Side-chain replacements in a nanobody against a TonB-dependent receptor

The target was a TonB-dependent receptor from Vulcanimicrobium alpinum.

Target sequence, possibly a single domain: MVLMGAKGCENPNGQGVADFGSVTGRVVDAKSLQPIGAFTVAIGGQSRTVSPAQKGAFSVDKVPAGTQTLTIYAIGYQTYSLPGVVVQKDQTTVVPQDIGIVSTAPQ

Starting nanobody, numbered sequentially along the chain like the target: EVQLLESGGGLVQPGGSLRLSCAASGRTSSIDIMAWFRQAPGKERELVSEINRYGDANYADSVKGRFTISRDNSKNTLYLQMNSLKPEDTAVYYCNAKRFSRGAFIIYWGQGTLVTVSS

In silico complex, binder last:
Amino acid sequence: MVLMGAKGCENPNGQGVADFGSVTGRVVDAKSLQPIGAFTVAIGGQSRTVSPAQKGAFSVDKVPAGTQTLTIYAIGYQTYSLPGVVVQKDQTTVVPQDIGIVSTAPQ
Amino acid sequence: EVQLLESGGGLVQPGGSLRLSCAASGRTSSIDIMAWFRQAPGKERELVSEINRYGDANYADSVKGRFTISRDNSKNTLYLQMNSLKPEDTAVYYCNAKRFSRGAFIIYWGQGTLVTVSS
């Protein structure tokens, strides 16, 4: 009789192959420190276009759990990437400081 | 991370002087730019003065010649010497720090210190 250890005794979650969480934060212009217009946040295969009405605040849901890279893109700004964002099941990860992105002008 | 704590605010008569201090703690060696902002009642927050790590400073036109920003990197402390104060200088004054990281700035704010200039 072969006895297998308890490795894998934990129940898999019912959400397919990955657990999900949310990520929030705020983006501003690095020079003026004012909210920017529209921008895009991408993380863990999720993408959200944030309108000017959100005043720089973003929230991205259904992000796969694990260590993810957050990328911010806006027309007229240098692309910014933040590695090492840890996403946990059923939790919201907050990027705690405003991220001041840098204008590409002058070029 | 970085924590900023302002002090030195208070009530002063027109023509008087105050010196604001901002103590920085935490990851202070990576701070590139420090600044003073102010927000008067009913107005938007505005830049008063900023200073880089080399001591190069800029001032809002409304405070040039009256205010002097300085930075003591050995004490991780930012100062604002405010002379010839006017009623229109009444505001909450905020310390601000910008830390450069991976092509962007991470923005830190203090809690603010109130300056009231009144007879």
């Amino acid at each position: 009789m072969v006895l297998m250890g308890a490795k894998g005794c934990e129940n898999p979650n019912g959400q397919g192959v990955a657990d999900f969480g949310s990520v929030t934060g705020r983006v501003v212009d690095a020079k003026s420190l004012q909210p920017i217009g529209a921008f895009t946040v991408a993380i863990g295969g999720q993408s959200r276009t944030v309108s000017p009405a959100q005043k720089g605040a973003f929230s991205v849901d259904k992000v796969p759990a694990g260590t993810q890279t957050l990328t911010i893109y806006a027309i007229g700004y240098q692309t910014y990437s933040l590695p090492g964002v840890v996403v946990q099941k059923d939790q919201t990860t907050v990027v705690p400081q405003d991220i001041g992105i840098v204008s590409t002008a002058p070029q | 991370e970085v924590q900023l704590l302002e002090s030195g605010g208070g009530l002063v008569q027109p023509g008087g002087s105050l010196r604001l201090s901002c103590a920085a703690s935490g990851r202070t060696s990576s701070i590139d730019i420090m600044a003073w902002f102010r927000q008067a009642p009913g107005k938007e927050r505005e830049l008063v003065s900023e200073i880089n790590r080399y001591g190069d400073a800029n001032y809002a036109d409304s405070v040039k010649g009256r205010f002097t920003i300085s930075r003591d990197n050995s004490k991780n402390t930012l100062y604002l010497q405010m002379n010839s104060l006017k009623p229109e200088d009444t505001a909450v004054y905020y310390c601000n720090a910008k830390r450069f990281s991976r092509g962007a700035f991470i923005i830190y704010w203090g809690q603010g210190t109130l300056v009231t200039v009144s007879s």

Every structure and binding outcome here was predicted by computation, and none was measured in an assay.

Let's begin with K98H, R102G and I107L, all in the nanobody's CDR3 loop. K98 hydrogen-bonded to the backbone of target A30 and touched L33, while R102 rested against target Y80 and P83. I107 touched target L33, D98 and G100 and shared a backbone hydrogen bond with D98. The replacements appeared to impair predicted binding severely. No reliable pose emerged and no single change could be blamed, so the starting design remained our baseline, the best so far.

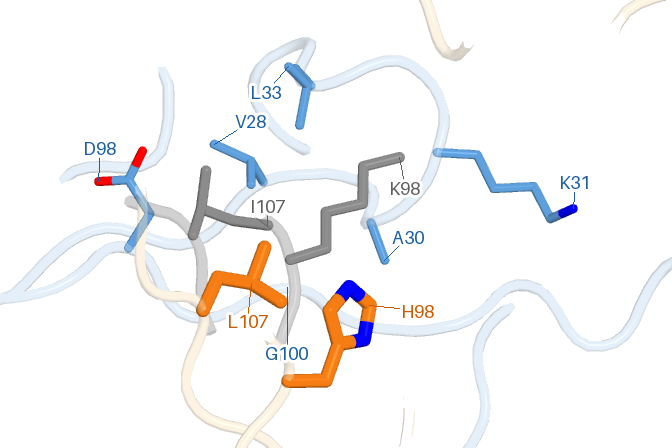
I107L and K98H near target A30, L33 and D98, with old side chains gray, new ones orange and target residues blue. In every panel, a dashed line is a polar contact in that particular model; the discussion ignores those that don't recur across predictions.

Next came G103N and A104G, also in CDR3. G103 only grazed target Q78 and V102, and A104 sat against target Y80. Under this pair, predicted affinity went down sharply, and the variant could not be placed with confidence. Losing alanine's methyl group may have cost a contact and loosened the loop, but the replacements were not separated.

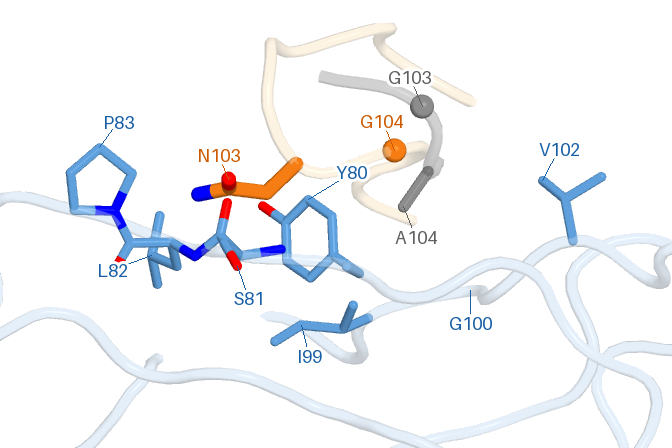
A104G and G103N, overlaid on the earlier pose, near target Y80 and V102.

Then we had F105I with I107R. In CDR3, F105 lay against target A30 and V102 and shared a backbone hydrogen bond with target G100, while I107 touched target L33. Relative to the baseline, the pair was likely to be highly detrimental. The pose was uncertain. Removing a ring or putting a charge beside a leucine could each have contributed.

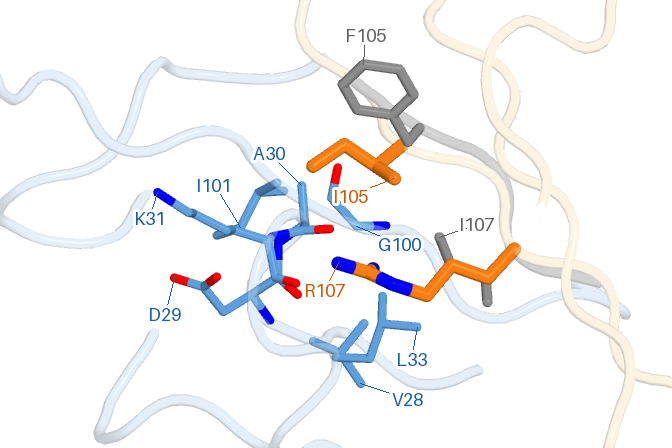
F105I and I107R, overlaid on the earlier pose, near target A30, L33 and G100.

I107V, on its own, shortened the side chain that touched target L33, D98 and G100. With this replacement, predicted binding weakened. Valine kept L33 and D98, including the backbone hydrogen bond, but no longer reached G100. That lost contact probably explained the cost, and isoleucine stayed.

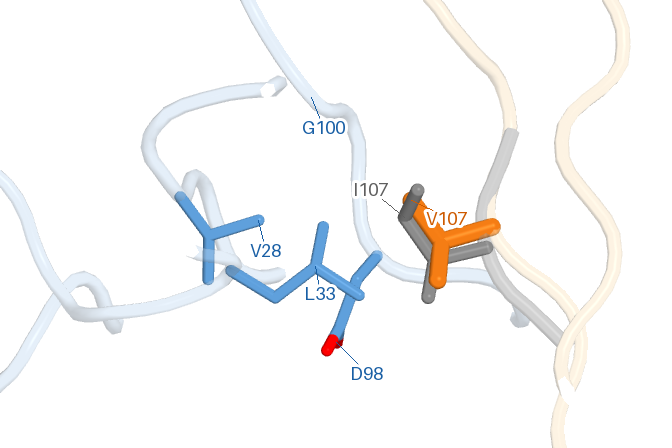
I107V among target V28, L33, D98 and G100.

Another variant combined S101R, F105T and I107D. S101, in CDR3, brushed target Y80, while F105 and I107 covered target A30, V102 and L33. When it came to this trio, predicted binding got much worse, with no dependable pose. Two hydrophobic side chains had turned polar, and the aspartate may also have been repelled by target D98.

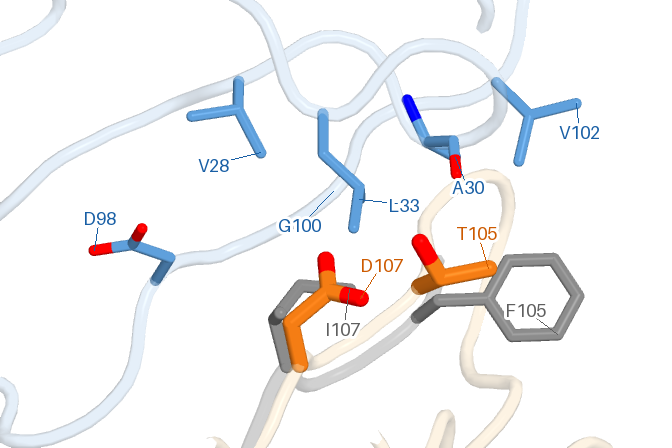
F105T and I107D, overlaid on the earlier pose, near target A30, L33 and D98.

G103Y put a ring where glycine had made only faint contact with target Q78 and V102. It appeared to impair predicted binding greatly, leaving the pose unresolved. Perhaps tyrosine was simply too bulky for this part of the loop.

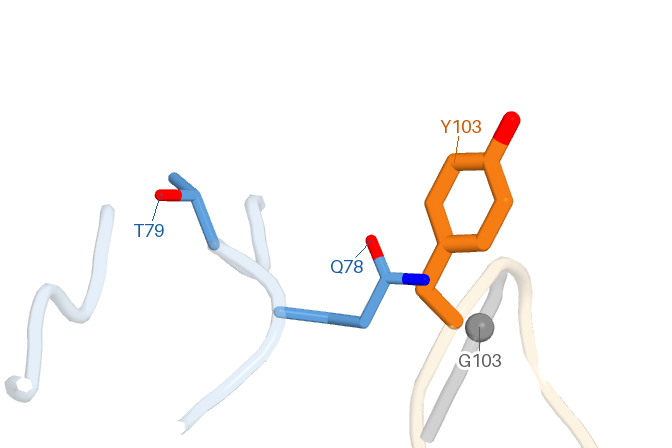
G103Y beside target Q78 and T79.

K98R changed the lysine that touched target L33 and bonded to the A30 backbone. Under this replacement, predicted affinity went up, and the variant became the baseline. Arginine still touched L33, but its hydrogen bond went to the backbone of target K31. Its longer reach and multiple donors probably suited the backbone carbonyls of this target loop.

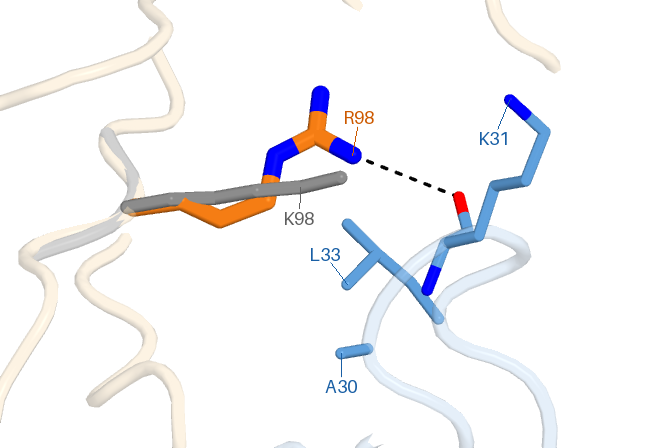
K98R beside target A30, K31 and L33.

On that baseline came F105G and I107V, at the residues touching target A30 and V102, and L33 and G100, respectively. The pair was likely to be strongly detrimental to binding, and no trustworthy pose was found. Valine alone had earlier preserved the pose, so suspicion fell mainly on the loss of the phenylalanine ring.

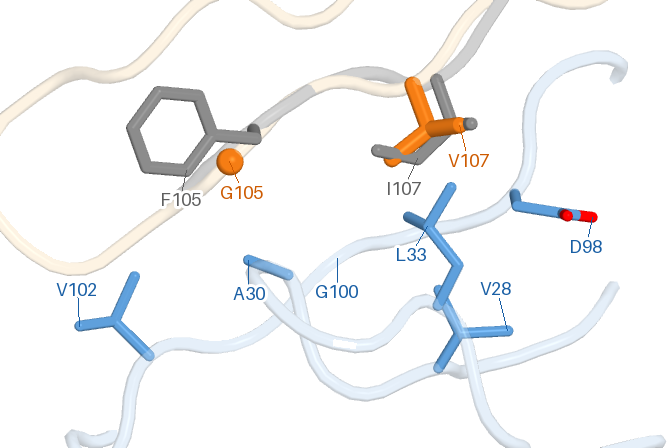
I107V and F105G near target A30, L33 and V102.

Then came R98I, I106R and Y108I. R98 bonded to the target's K31 backbone, while CDR3 residues I106 and Y108 both leaned on target Q97. With these replacements, predicted binding weakened drastically, and the placement became unclear. Isoleucine could not supply arginine's side-chain hydrogen bond, though the changes around Q97 may also have mattered.

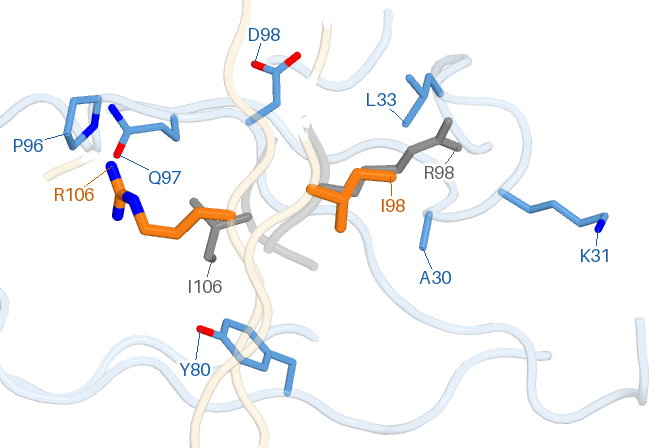
R98I and I106R, overlaid on the earlier pose, near target K31, L33 and Q97.

Now consider S101Y, R102Y and Y108F. In the baseline, S101 skimmed target Y80, R102 touched P83 and Y108 touched Q97. Here, predicted binding got far worse. Y101 reached target L82, and the other two positions kept their partners, but nanobody R98 lost its hydrogen bond to K31. The new rings may have shifted the loop at that bond's expense.

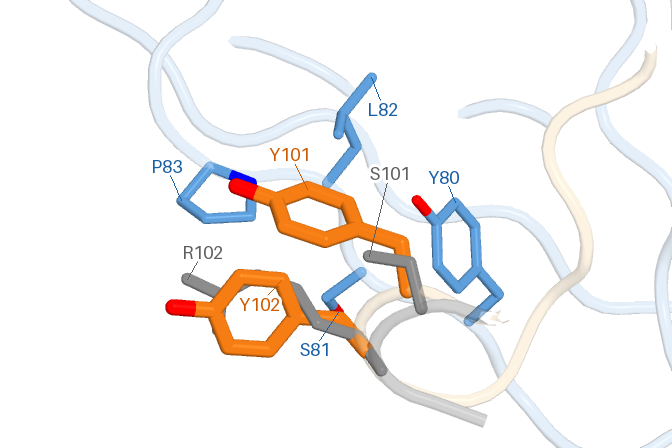
R102Y and S101Y beside target Y80, L82 and P83.

S101T, F105L and I107V altered the light contact with target Y80, the ring against A30 and V102, and the side chain against L33. Together they appeared to impair predicted binding badly, with no settled pose. Leucine may have been a poor substitute for a flat ring, although it was not tested alone.

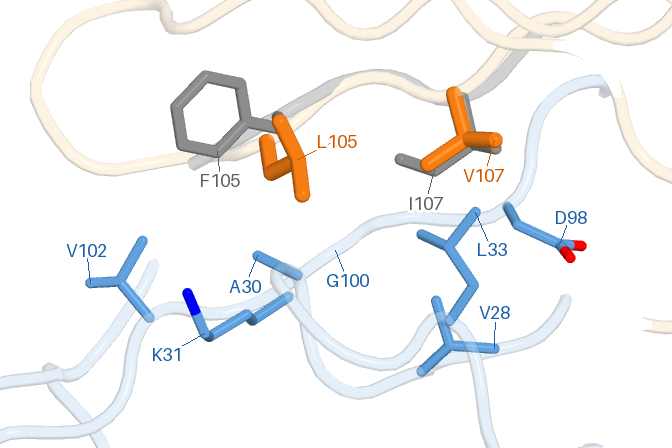
F105L and I107V, overlaid on the earlier pose, near target A30, L33 and V102.

F105S changed only the residue lying against target A30 and V102. Under it, predicted affinity went down steeply, and a credible pose was lacking. Serine could in principle still make the backbone bond to target G100, so the ring's packing was probably what had held this segment in place.

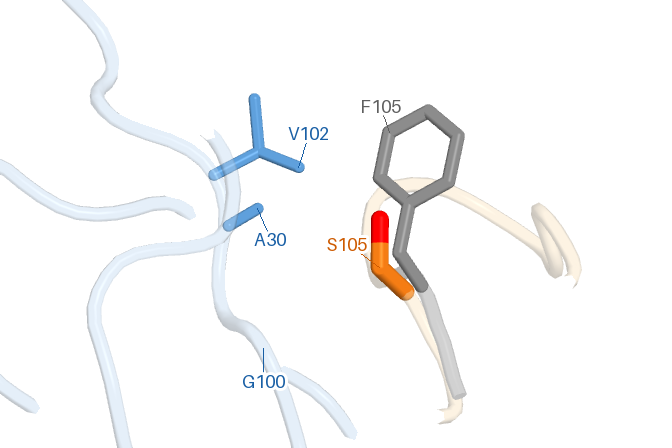
F105S beside target A30, G100 and V102.

R98Y replaced the arginine that touched target L33 and bonded to the K31 backbone. Relative to the baseline, it was likely to be very detrimental, and its placement was doubtful. A rigid, neutral ring presumably could not approach the backbone as flexible, positive lysine and arginine had.

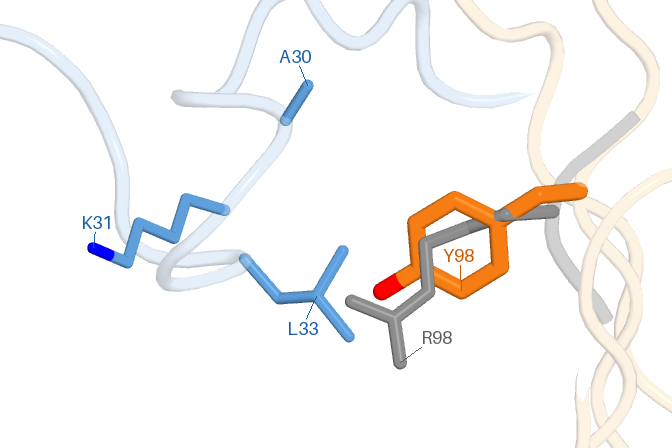
R98Y beside target A30, K31 and L33.

S101D, F105N and I107A came next, where the old residues had skimmed target Y80 and lain against A30, V102 and L33. With this set, predicted binding weakened greatly, and no convincing pose formed. Stripping hydrophobic bulk from both 105 and 107 was a plausible cause.

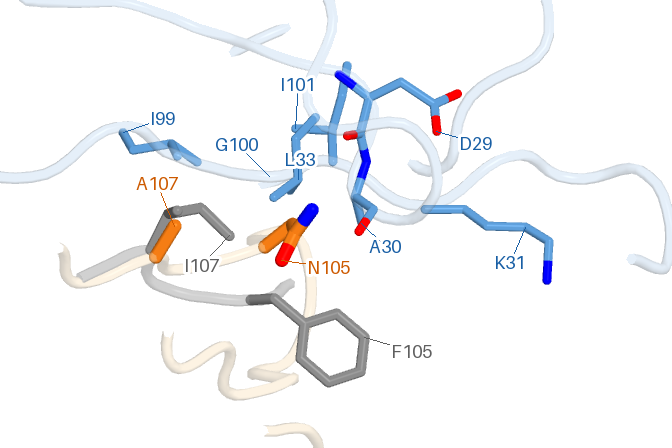
F105N and I107A, overlaid on the earlier pose, near target A30, L33 and G100.

F100L and G103N were then paired in CDR3. F100 had no consistent target contact, and G103 lightly touched target Q78 and V102. When it came to this pair, predicted binding got better, and both were carried into a new baseline. L100 still had no stable partner, but N103 hydrogen-bonded to target Q78 and the T79 backbone, and nanobody S101 gained a bond to target Y80. A compact amide seemed to suit this polar patch, though leucine may have helped indirectly. The earlier loss with G103N might therefore have reflected its partner, A104G.

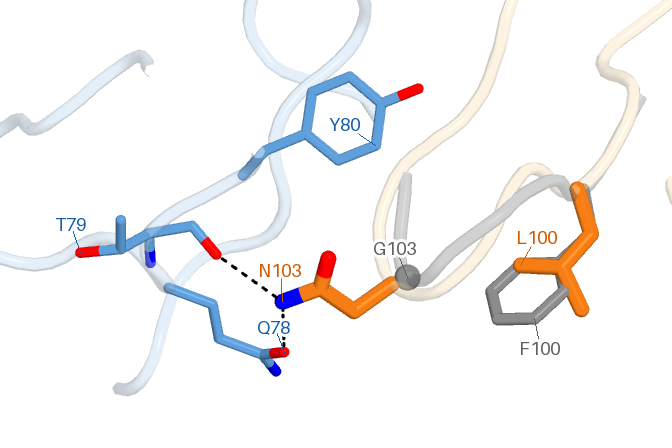
G103N and F100L, with target Q78, T79 and Y80.

I107M exchanged the branched side chain against target L33, D98 and G100 for a linear one. It appeared to impair predicted binding severely, leaving no reliable pose. Hydrophobicity alone was apparently insufficient. Branching near the backbone, as in isoleucine and valine, may have favored the extended shape that paired with target D98.

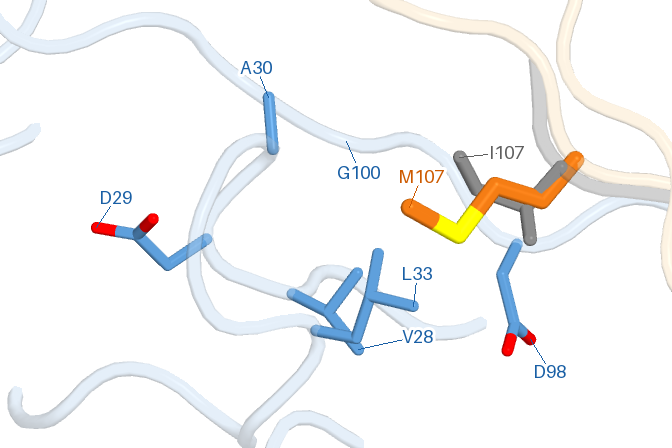
I107M among target L33, D98 and G100.

Next were Y54G, F105Y and I107V. Y54, in CDR2, had no lasting target contact, while F105 touched target A30 and V102, and I107 touched L33, D98 and G100. Under these replacements, predicted affinity went up, and all three were kept. G54 likewise had no steady partner, and Y105 retained the ring contacts and the backbone bond to G100. V107 again lost G100 but held L33 and D98, while nanobody R98 now bonded to the backbones of both target A30 and K31. That extra bond may have helped, but the contacts did not reveal which replacement was responsible, and valine alone had been unfavorable.

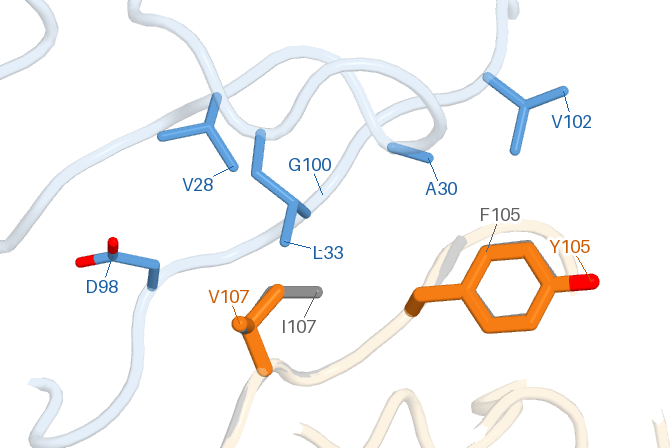
I107V and F105Y near target A30, L33, D98 and V102.

That variant was the best overall, with a confidently modelled interface and far better predicted binding than the start. It carried Y54G, K98R, F100L, G103N, F105Y and I107V.

Final nanobody sequence: EVQLLESGGGLVQPGGSLRLSCAASGRTSSIDIMAWFRQAPGKERELVSEINRGGDANYADSVKGRFTISRDNSKNTLYLQMNSLKPEDTAVYYCNARRLSRNAYIVYWGQGTLVTVSS

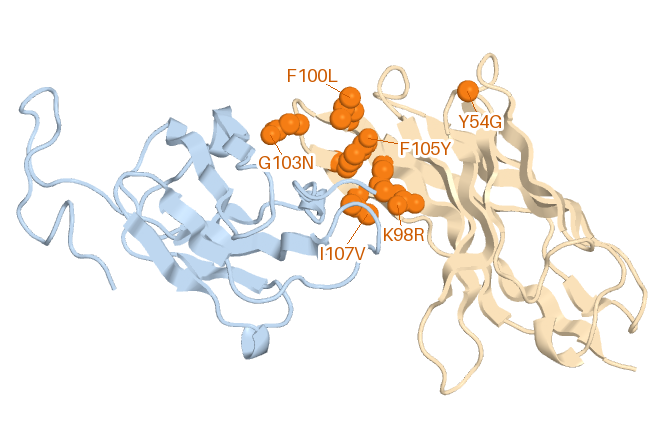
The whole final complex, with the target pale blue, the nanobody pale orange and side chains that differ from the start as orange spheres.

So what did this target want? The predictions favored a CDR3 whose positions 105 and 107 made backbone hydrogen bonds to target G100 and D98. They favored an aromatic ring at 105, against target A30 and V102, and isoleucine or, in the final combination, valine at 107, against L33. At 98 they preferred a long, positive donor, especially arginine, for the target's A30 and K31 backbone. Small polar residues, S101 and N103, suited target Q78, T79 and Y80. Supporting contacts came from nanobody A104 on target Y80, I106 and Y108 on Q97, and framework F37 and W109 on L33.

The predictions argued against removing the ring at 105, placing tyrosine at 98 or 103, or using methionine at 107. Charges at 107 also fared poorly, although they were only ever tried alongside other replacements.